Student: The target is the HicB-like antitoxin domain-containing protein from Caulobacter: MRYFAIVESHDGEYGVSFPDLPGCVAMGATPEAALSNAVLALRDWSATYLRQEPLMPTPSSEQAVRQAYEGDIAPGAALALVALERPCLRVGC

The starting antibody Fv, numbered sequentially along each chain, is: VH: QVQLVESGGGVVQPGRSLRLSCAASGFTLSRSDMHWVRQTPDRGLEWVAIITAHGNYKFYADSVKGRFTISRDNYKNTLYLQMNSLRAEDTAVYFCARNSAGLRFAGAMDYWGQGTLVTVSS VL: DIQMTQSPSTLSASVGDRVTITCRASQSVYFGLAWYQQKPGKAPKLLIYKISTLQTGVPSRFSGSGSGTEFTLTISGLQPDDFVTYYCLQTFLVYTFGQGTKVEIK

Backbone model:
């Protein structure tokens, strides 16, 4: 399962946010560091969410994310696709 | 000027339903994450629900899940909270609140209404 | 739900004092920590978001710090208007307020 993330500059640092997952955010000194931290944040967010909910929120398409945030995405921001780590070894995962 | 005005509070019996409204002005409600938060003197502030700008995702506190529904009417620029199967512990002042759209990393509520009182008593 | 434990519940101080309010989360909340002030009969007012970022118009005597699971609000040089109630809020997942801290004049 993969979620789009917005990678953007914040005062000499970089932040990553997930439009489909409110509050799931990470920061880093570089875009690569911020994305690495975002993988960890996504794992923790999903683990906590799934204790109380049967299913993760449905990921939005790239087009839906771009349309919703077209006027609000900072100049130089990038869209990244981040995989939720899937330890499932069953058929159909 | 950003303004949020709650209405629809009142006295109701347990097991009954009530719908709260929050009229927004000075901003486009559909472009903001919108919340309901309630408060009692003994329990303080308790977050109730969110509806997100992106995707219209809805999240609820465990205490209200299955009984309350957050929604909005973008044409009327109005947020709603449908409260079903009301209980005595749902008695509170209910606020609507906005998360600023420019602070995707904050998640914090920066504009609040004045609140509306809901009293659930037999 | 992520549990937020705020302390102390009540704090007595004098004008000019430096005070510290603490919140502890049951798990890491990353950058999702905000502080609110609430005067009696009014809606809460955002002071600090993203742990340490001051909201526009908030006096610099307010500061926030912490990481992971431990967070503090510090008020350096209490003013008469600061003797009110303060709440922390985690915003990482499914929003949880602390219990509140009432700051009272000694």
């Amino acid at each position: 399962m993969r979620y789009f993330a917005i990678v953007e500059s914040h005062d000499g640092e970089y932040g990553v946010s997930f439009p489909d997952l409110p509050g799931c955010v990470a920061m880093g000194a570089t875009p690569e560091a911020a994305l690495s931290n975002a993988v960890l944040a996504l794992r923790d967010w999903s683990a906590t969410y799934l204790r109380q909910e049967p299913l993760m929120p449905t990921p939005s398409s790239e087009q839906a994310v771009r349309q919703a945030y077209e006027g609000d995405i900072a100049p130089g921001a990038a869209l990244a696709l981040v995989a939720l780590e899937r330890p499932c070894l069953r058929v159909g995962c | 000027q950003v303004q949020l005005v709650e209405s629809g509070g009142g006295v109701v019996q347990p097991g009954r339903s009530l719908r709260l409204s929050c009229a927004a002005s000075g901003f486009t409600l559909s472009r903001s994450d919108m919340h309901w938060v309630r408060q009692t003197p003994d329990r303080g502030l308790e977050w109730v629900a969110i509806i997100t700008a992106h995707g219209n995702y809805k999240f609820y506190a465990d205490s209200v899940k299955g009984r309350f529904t957050i929604s909005r009417d973008n044409y009327k620029n109005t947020l709603y909270l449908q409260m079903n199967s009301l209980r005595a512990e749902d008695t509170a002042v209910y606020f609507c609140a906005r998360n600023s759209a420019g602070l995707r990393f904050a998640g914090a509520m920066d504009y609040w209404g004045q609140g509306t009182l809901v009293t659930v008593s037999s | 739900d992520i549990q937020m434990t705020q302390s102390p519940s009540t704090l007595s101080a004098s004008v000019g004092d430096r005070v510290t309010i603490t919140c502890r989360a049951s798990q890491s909340v990353y950058f999702g920590l905000a502080w609110y002030q609430q005067k009696p009969g009014k809606a809460p007012k955002l002071l600090i978001y993203k742990i340490s970022t001051l909201q526009t118009g908030v006096p610099s005597r307010f500061s926030g710090s912490g990481s992971g699971t431990e967070f503090t609000l510090t008020i350096s040089g209490l003013q008469p208007d600061d003797f009110v109630t303060y709440y922390c809020l985690q915003t990482f997942l499914v929003y949880t307020f602390g219990q509140g801290t009432k700051v009272e004049i000694k």

Tutor: All the structures and binding effects we discuss are computed, and none is measured.

Student: The first step is heavy G55->L, in CDR-H2, where glycine has no steady target contact. Is it predicted to undermine what the starting design does well?

Tutor: No, it builds on it, and we carry it forward. Leucine reaches target A64, probably adding hydrophobic contact where glycine has no side chain to offer.

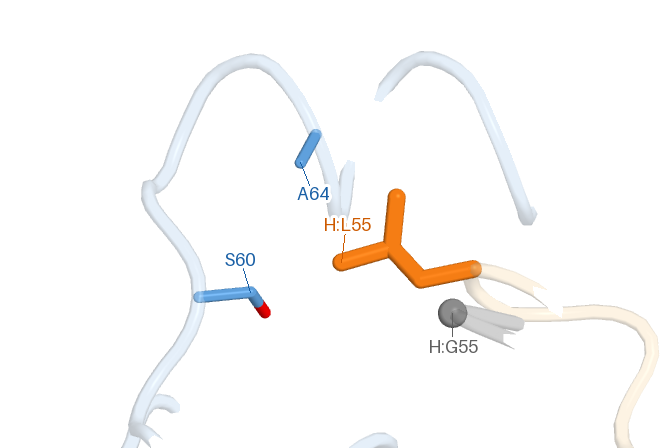
Heavy G55->L near target S60 and A64, with the old side chain gray, the new one orange and target residues blue. Throughout, dashed lines are the polar contacts of just the one model drawn; some don't hold up in repeat predictions, and the text doesn't count them.

Student: Next come heavy Y57->S, heavy F105->I and light F92->L. The tyrosine hydrogen-bonds to target D20 and T58, heavy F105 covers the strand around target V16, and light F92 lies against target W45. Would binding be worse or better?

Tutor: Worse, by prediction. Serine and leucine only graze the target, while isoleucine shifts toward target V25 and M27. Losing aromatic surface may hurt, but the mutations can't be judged separately.

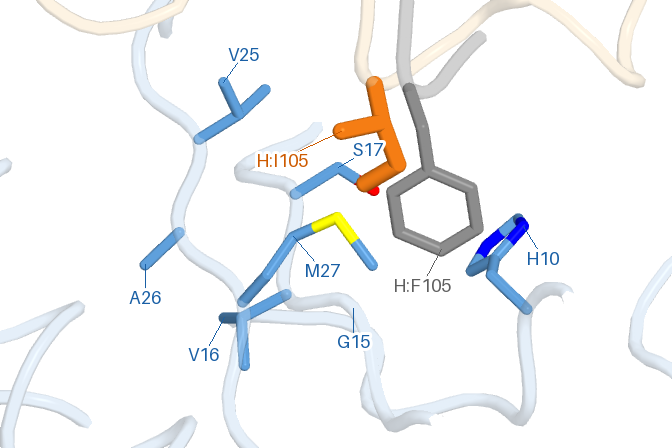
Heavy F105->I beside target H10, G15, V25 and M27.

Student: Take heavy H54->T, heavy A101->Y and light Q27->R. The histidine hydrogen-bonds to target D20 and S60, the alanine brushes target D72, and the glutamine bonds to target T48. Does affinity improve?

Tutor: No, predicted affinity is poorer. Tyrosine gains contact around target D72 and arginine forms a salt bridge with target D44, but threonine loses target S60, A68 and Y69. That loss may outweigh the gains.

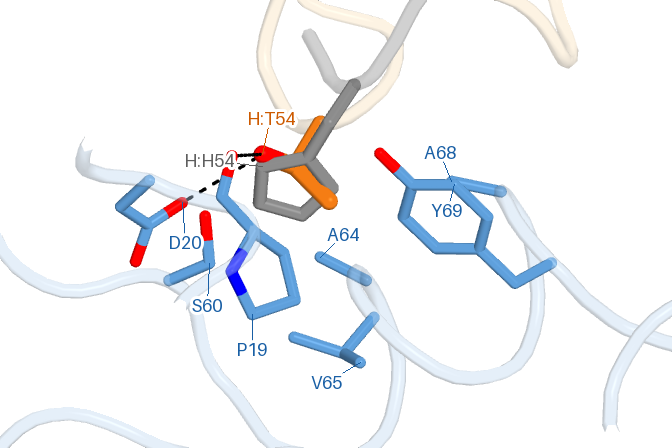
Heavy H54->T among target D20, S60, V65, A68 and Y69.

Student: Does heavy Y57->K, replacing the tyrosine bonded to target D20 and the T58 backbone, undermine the best design so far?

Tutor: No, it builds on it in the prediction, so we keep it. Lysine retains the backbone bond and forms a salt bridge with target D20, a likely source of the gain. Heavy H54 also trades target D20 for bonds to target A68 and D72.

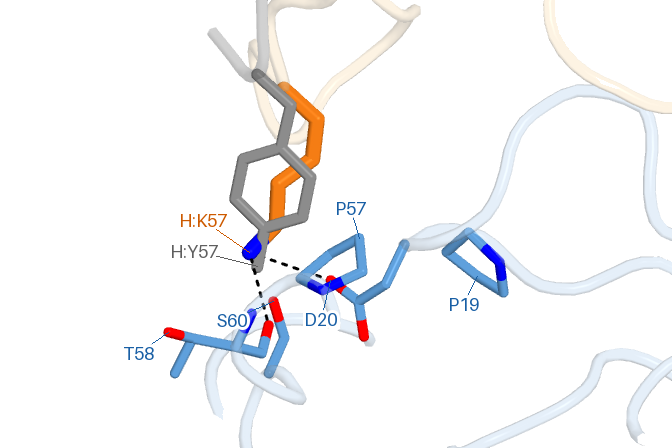
Heavy Y57->K beside target D20 and T58.

Student: Consider heavy T52->S, heavy F59->Y and light Y30->F. Both heavy residues rest against target P22, and the light tyrosine hydrogen-bonds to target D44. Would binding be worse or better?

Tutor: It is predicted to be worse. The new tyrosine bonds to the target D20 backbone, but serine loosens its hold on target P22 and phenylalanine loses target D44. Threonine's methyl group may matter, though this step doesn't isolate it.

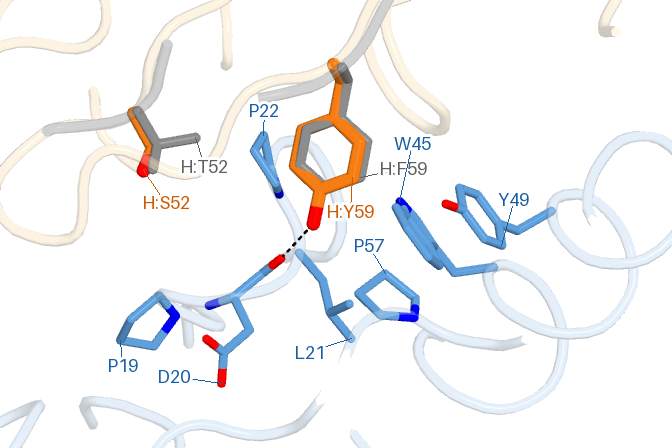
Heavy F59->Y and heavy T52->S near target D20, P22, Y49 and P57.

Student: Heavy F105, in CDR-H3, spreads across target E8, H10, G15 to S17, V25 and M27. Does heavy F105->L give better affinity?

Tutor: No, computed affinity is about equal, and phenylalanine stays. Leucine keeps only target H10 and S17, suggesting that a smaller hydrophobic side chain suffices here.

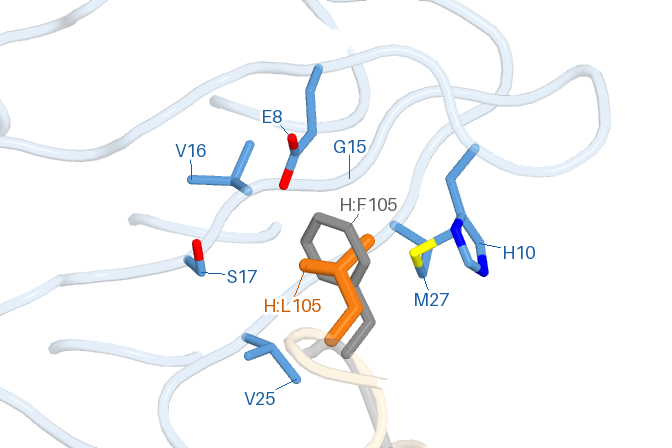
Heavy F105->L against target H10, S17 and neighboring strand residues.

Student: Light T91, in CDR-L3, just brushes target G23. Does light T91->S undermine anything?

Tutor: No, it is predicted to keep pace, and we leave threonine in place. Serine brushes the same glycine, so the methyl group seems to contribute little.

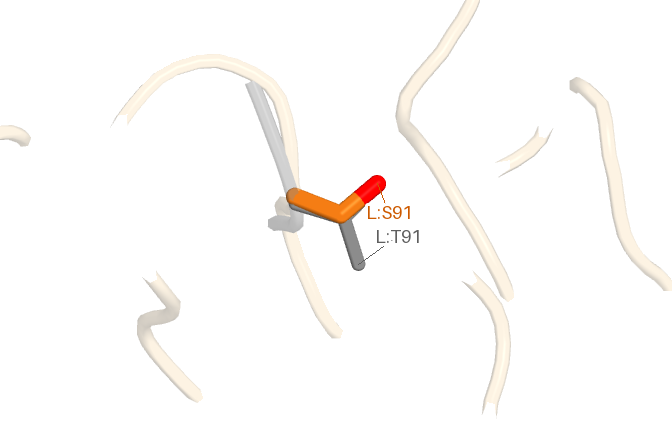
Light T91->S, with no target residue near enough to draw.

Student: Light F92 lies against target A41, D44 and W45, with its backbone bonded to that tryptophan. Would light F92->Y make binding worse or better?

Tutor: Worse, in the model. Tyrosine adds a bond to the target W45 backbone but loses target A41 and D44. The hydroxyl probably forces the ring out of a snug fit.

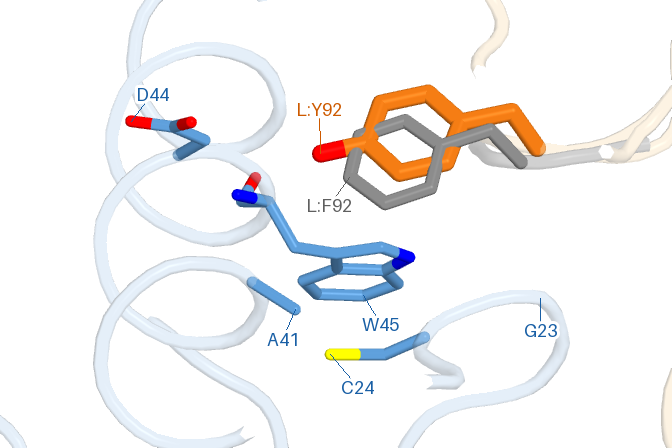
Light F92->Y beside target A41, D44 and W45.

Student: Now heavy K57->H, light F92->H and light L93->Y. These change the salt bridge to target D20, the ring against target W45, and a leucine touching target W45, T48 and Y49. Does affinity improve?

Tutor: No, predicted affinity is far poorer. Tyrosine keeps leucine's partners, but heavy H57 has a hydrogen bond in place of the salt bridge, and light H92 makes only glancing contact. Losing both charge pairing and hydrophobic fit could explain it.

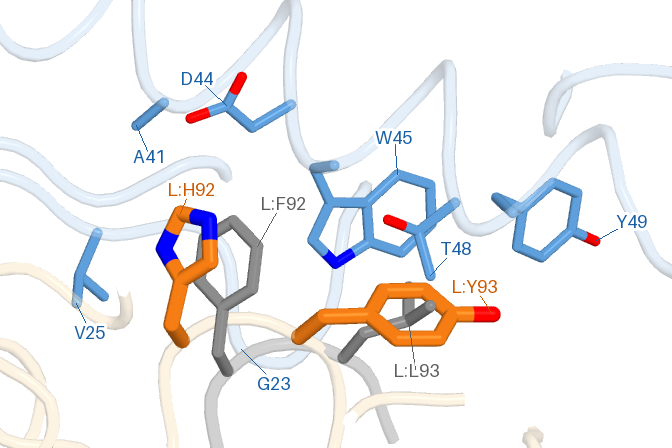
Light F92->H and light L93->Y near target D44, W45, T48 and Y49.

Student: Does light L93->H alone, against target W45, T48 and Y49, undermine the best design so far?

Tutor: No, it keeps pace in the prediction, and leucine stays for now. Histidine holds those contacts and bonds to the target Y49 backbone. The cost of burying a polar ring may offset that bond.

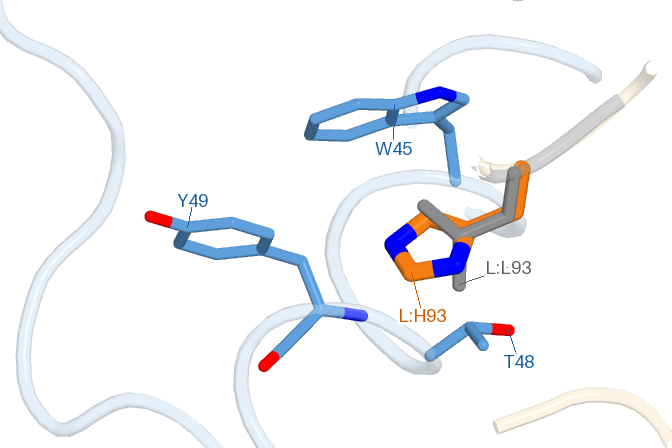
Light L93->H beside target W45, T48 and Y49.

Student: Light Y30, in CDR-L1, touches target A41 and hydrogen-bonds to target D44. Would light Y30->S make binding worse or better?

Tutor: Neither, by prediction, so tyrosine remains. Serine has no lasting target contact, which suggests that the tyrosine's interactions look more valuable than they are.

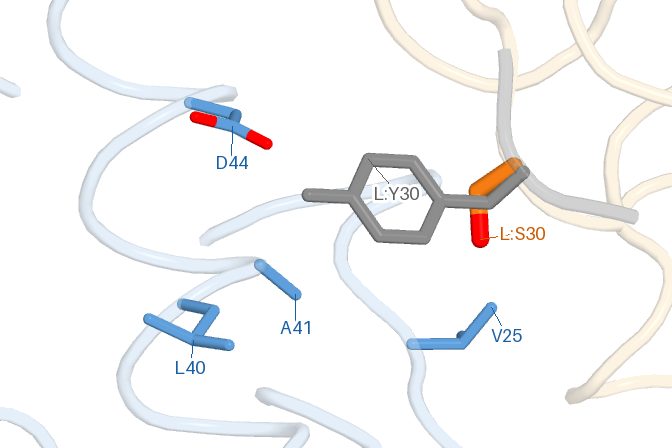
Light Y30->S near target L40, A41 and D44.

Student: Heavy L55 now sits against target P19 and A68. Does heavy L55->P give better affinity?

Tutor: No, expected affinity is poorer. Proline keeps target P19 but exchanges target A68 for S60, and heavy H54 loses target D72. The shorter, rigid residue may reshape the loop.

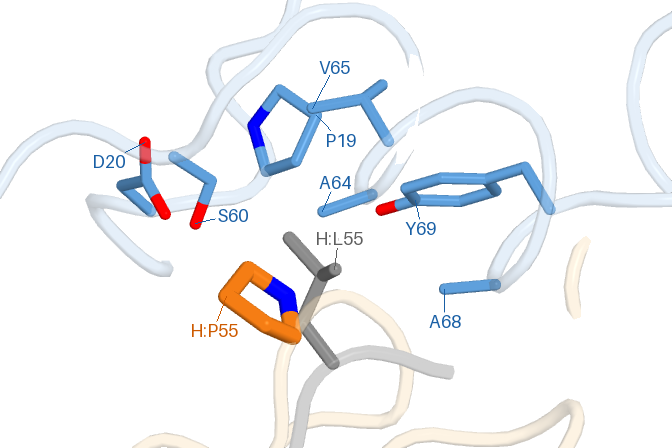
Heavy L55->P near target P19, S60 and A68.

Student: Take heavy L55->F, heavy K57->G and heavy R104->V. The leucine touches target P19 and A68, the lysine pairs with target D20, and the arginine with target E8. Do they undermine the design?

Tutor: Yes, predicted binding suffers greatly. Phenylalanine extends to target S60, A64 and V65, but neither glycine nor valine can sustain a salt bridge. Leaving those acidic residues unpaired is the likeliest cause.

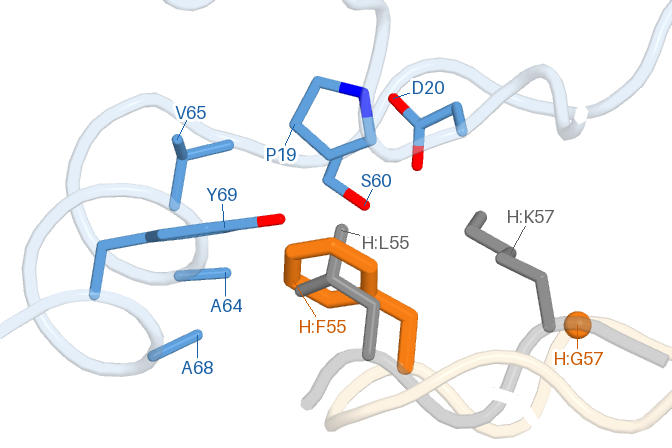
Heavy L55->F and heavy K57->G near target P19, D20, V65 and A68.

Student: What about heavy F59->H, light Y30->M and light L93->M? The phenylalanine contacts target P22, Y49 and P57, the tyrosine target A41 and D44, and the leucine target W45, T48 and Y49. Worse or better?

Tutor: Far worse, as computed. Histidine loses target P57 and light M30 loses target D44, while light M93 keeps its partners. Since light position 30 tolerates serine, I suspect the polar histidine among hydrophobic rings, though it isn't tested alone.

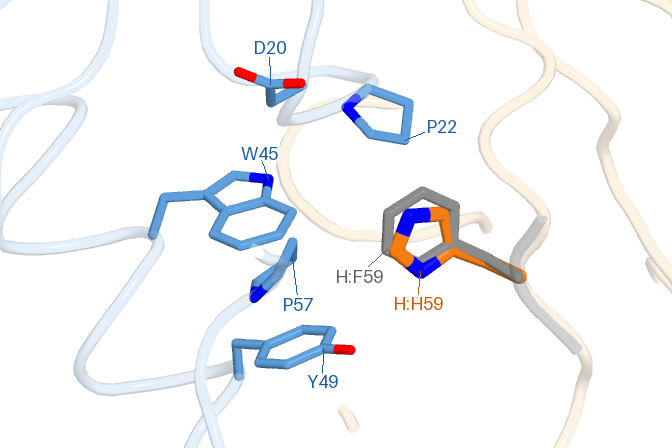
Heavy F59->H among target P22, W45, Y49 and P57.

Student: Next are heavy H54->A, heavy F105->T and light F92->Q. The old rings contact target A68, Y69 and D72, the strands around target H10, and target W45, respectively. Does affinity improve?

Tutor: No, modelled affinity is poorer, and the antibody shifts on the target. Alanine only skims target A68, while threonine and glutamine lose steady contact. Together, the rings probably help fix the binding orientation.

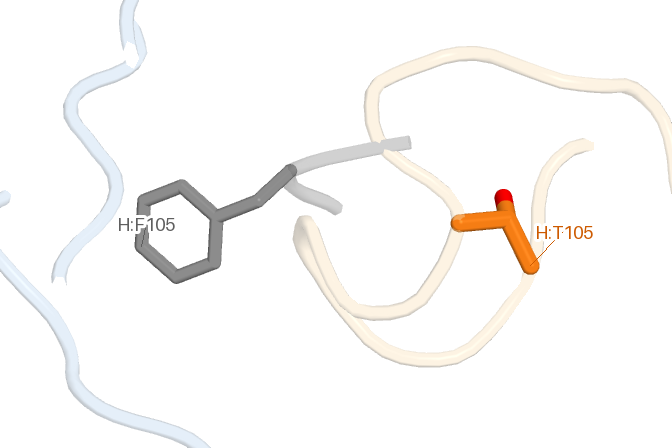
Heavy F105->T, with the old binder laid onto the new pose and no target residue near enough to draw.

Student: Do heavy K57->P, heavy F105->T and light Y30->F undermine the design? The old residues engage target D20, the strands around target H10, and target A41 and D44.

Tutor: Yes, severely, in the prediction. Light F30 stays in contact, but proline gives up the salt bridge, threonine comes away from the target, and heavy R104 loses its pairing with target E8. Weakening both heavy loops together probably accounts for it.

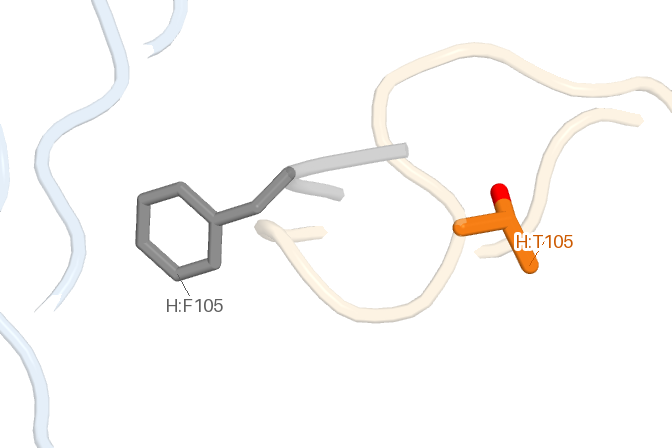
Heavy F105->T, with the old binder superimposed on the new pose and no target residue within drawing range.

Student: Consider heavy K57->R, light L93->H and light V94->L. The lysine bonds to target D20 and T58, the leucine touches target W45, T48 and Y49, and the valine has no steady target contact. Worse or better?

Tutor: Better, by prediction, and all three carry forward. Arginine keeps lysine's interactions, histidine again bonds to the target Y49 backbone, and light L94 stays off the target. The histidine makes little difference alone, so arginine, light L94 or the combination may be responsible. The contacts don't settle which.

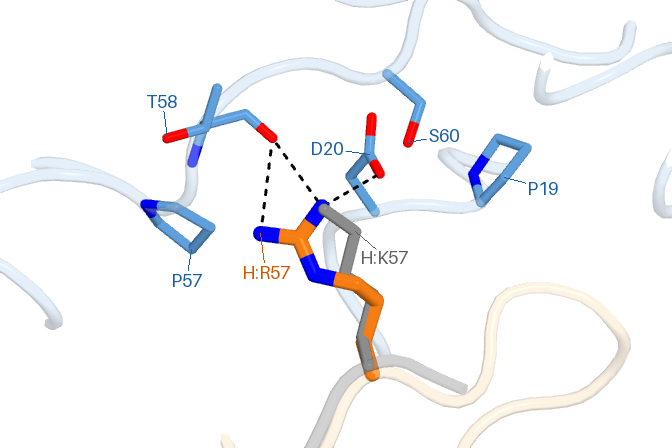
Heavy K57->R beside target D20 and T58.

Student: Heavy T52 rests against target P22. Does heavy T52->E give better affinity?

Tutor: No, predicted affinity is poorer. Glutamate leaves target P22 and only grazes target Y69, while heavy I50 loses that proline too. A long, charged side chain probably fits this nonpolar spot badly.

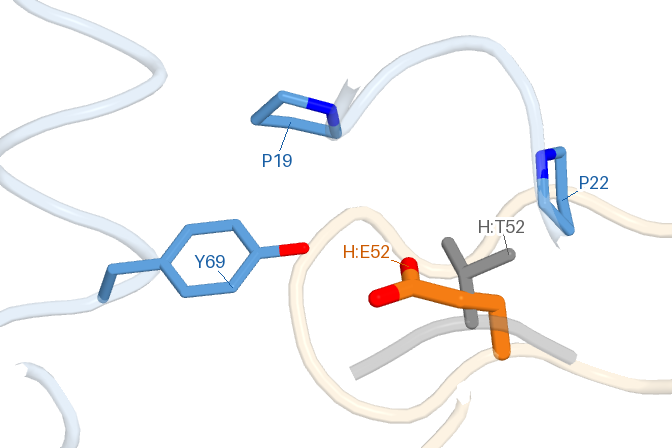
Heavy T52->E near target P19, P22 and Y69.

Student: Which design comes out best overall?

Tutor: The one with heavy G55->L, heavy Y57->R, light L93->H and light V94->L. It is predicted to bind far better than the start, with a confidently modelled interface: VH: QVQLVESGGGVVQPGRSLRLSCAASGFTLSRSDMHWVRQTPDRGLEWVAIITAHLNRKFYADSVKGRFTISRDNYKNTLYLQMNSLRAEDTAVYFCARNSAGLRFAGAMDYWGQGTLVTVSS VL: DIQMTQSPSTLSASVGDRVTITCRASQSVYFGLAWYQQKPGKAPKLLIYKISTLQTGVPSRFSGSGSGTEFTLTISGLQPDDFVTYYCLQTFHLYTFGQGTKVEIK

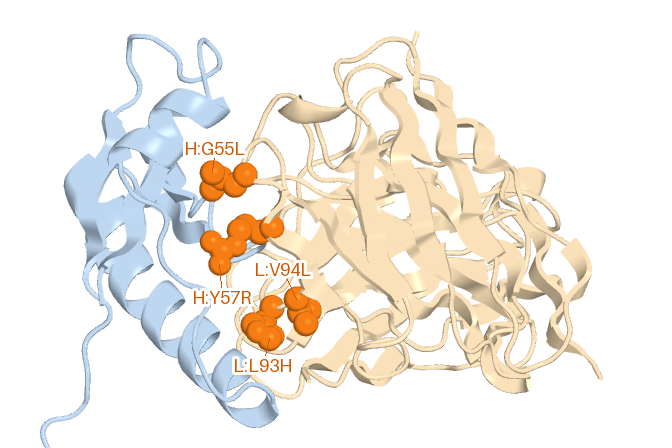
The final complex, with the target pale blue, the binder pale orange and the side chains that differ from the start as orange spheres.

Student: So what does this target want from a binder?

Tutor: The predictions favor positive charges facing its acidic residues: arginine or lysine at heavy 57 for target D20, and probably heavy R104 for target E8 and D72. They favor hydrophobic contact alongside, with leucine at heavy 55 against target P19 and A68, threonine at heavy 52 against target P22, and phenylalanine at light 92 against target W45. Heavy 105 accepts phenylalanine or leucine over the strands. Heavy H54 and heavy F59 look worth keeping, though they change only alongside other mutations. Light 30 and 91 tolerate serine, and light 93 takes leucine or histidine.

The predictions disfavor glutamate at heavy 52, proline at heavy 55, tyrosine at light 92, and combinations that remove salt bridges or swap the contacting rings for small or polar residues. An extra hydrogen bond alone is no guarantee of better predicted binding.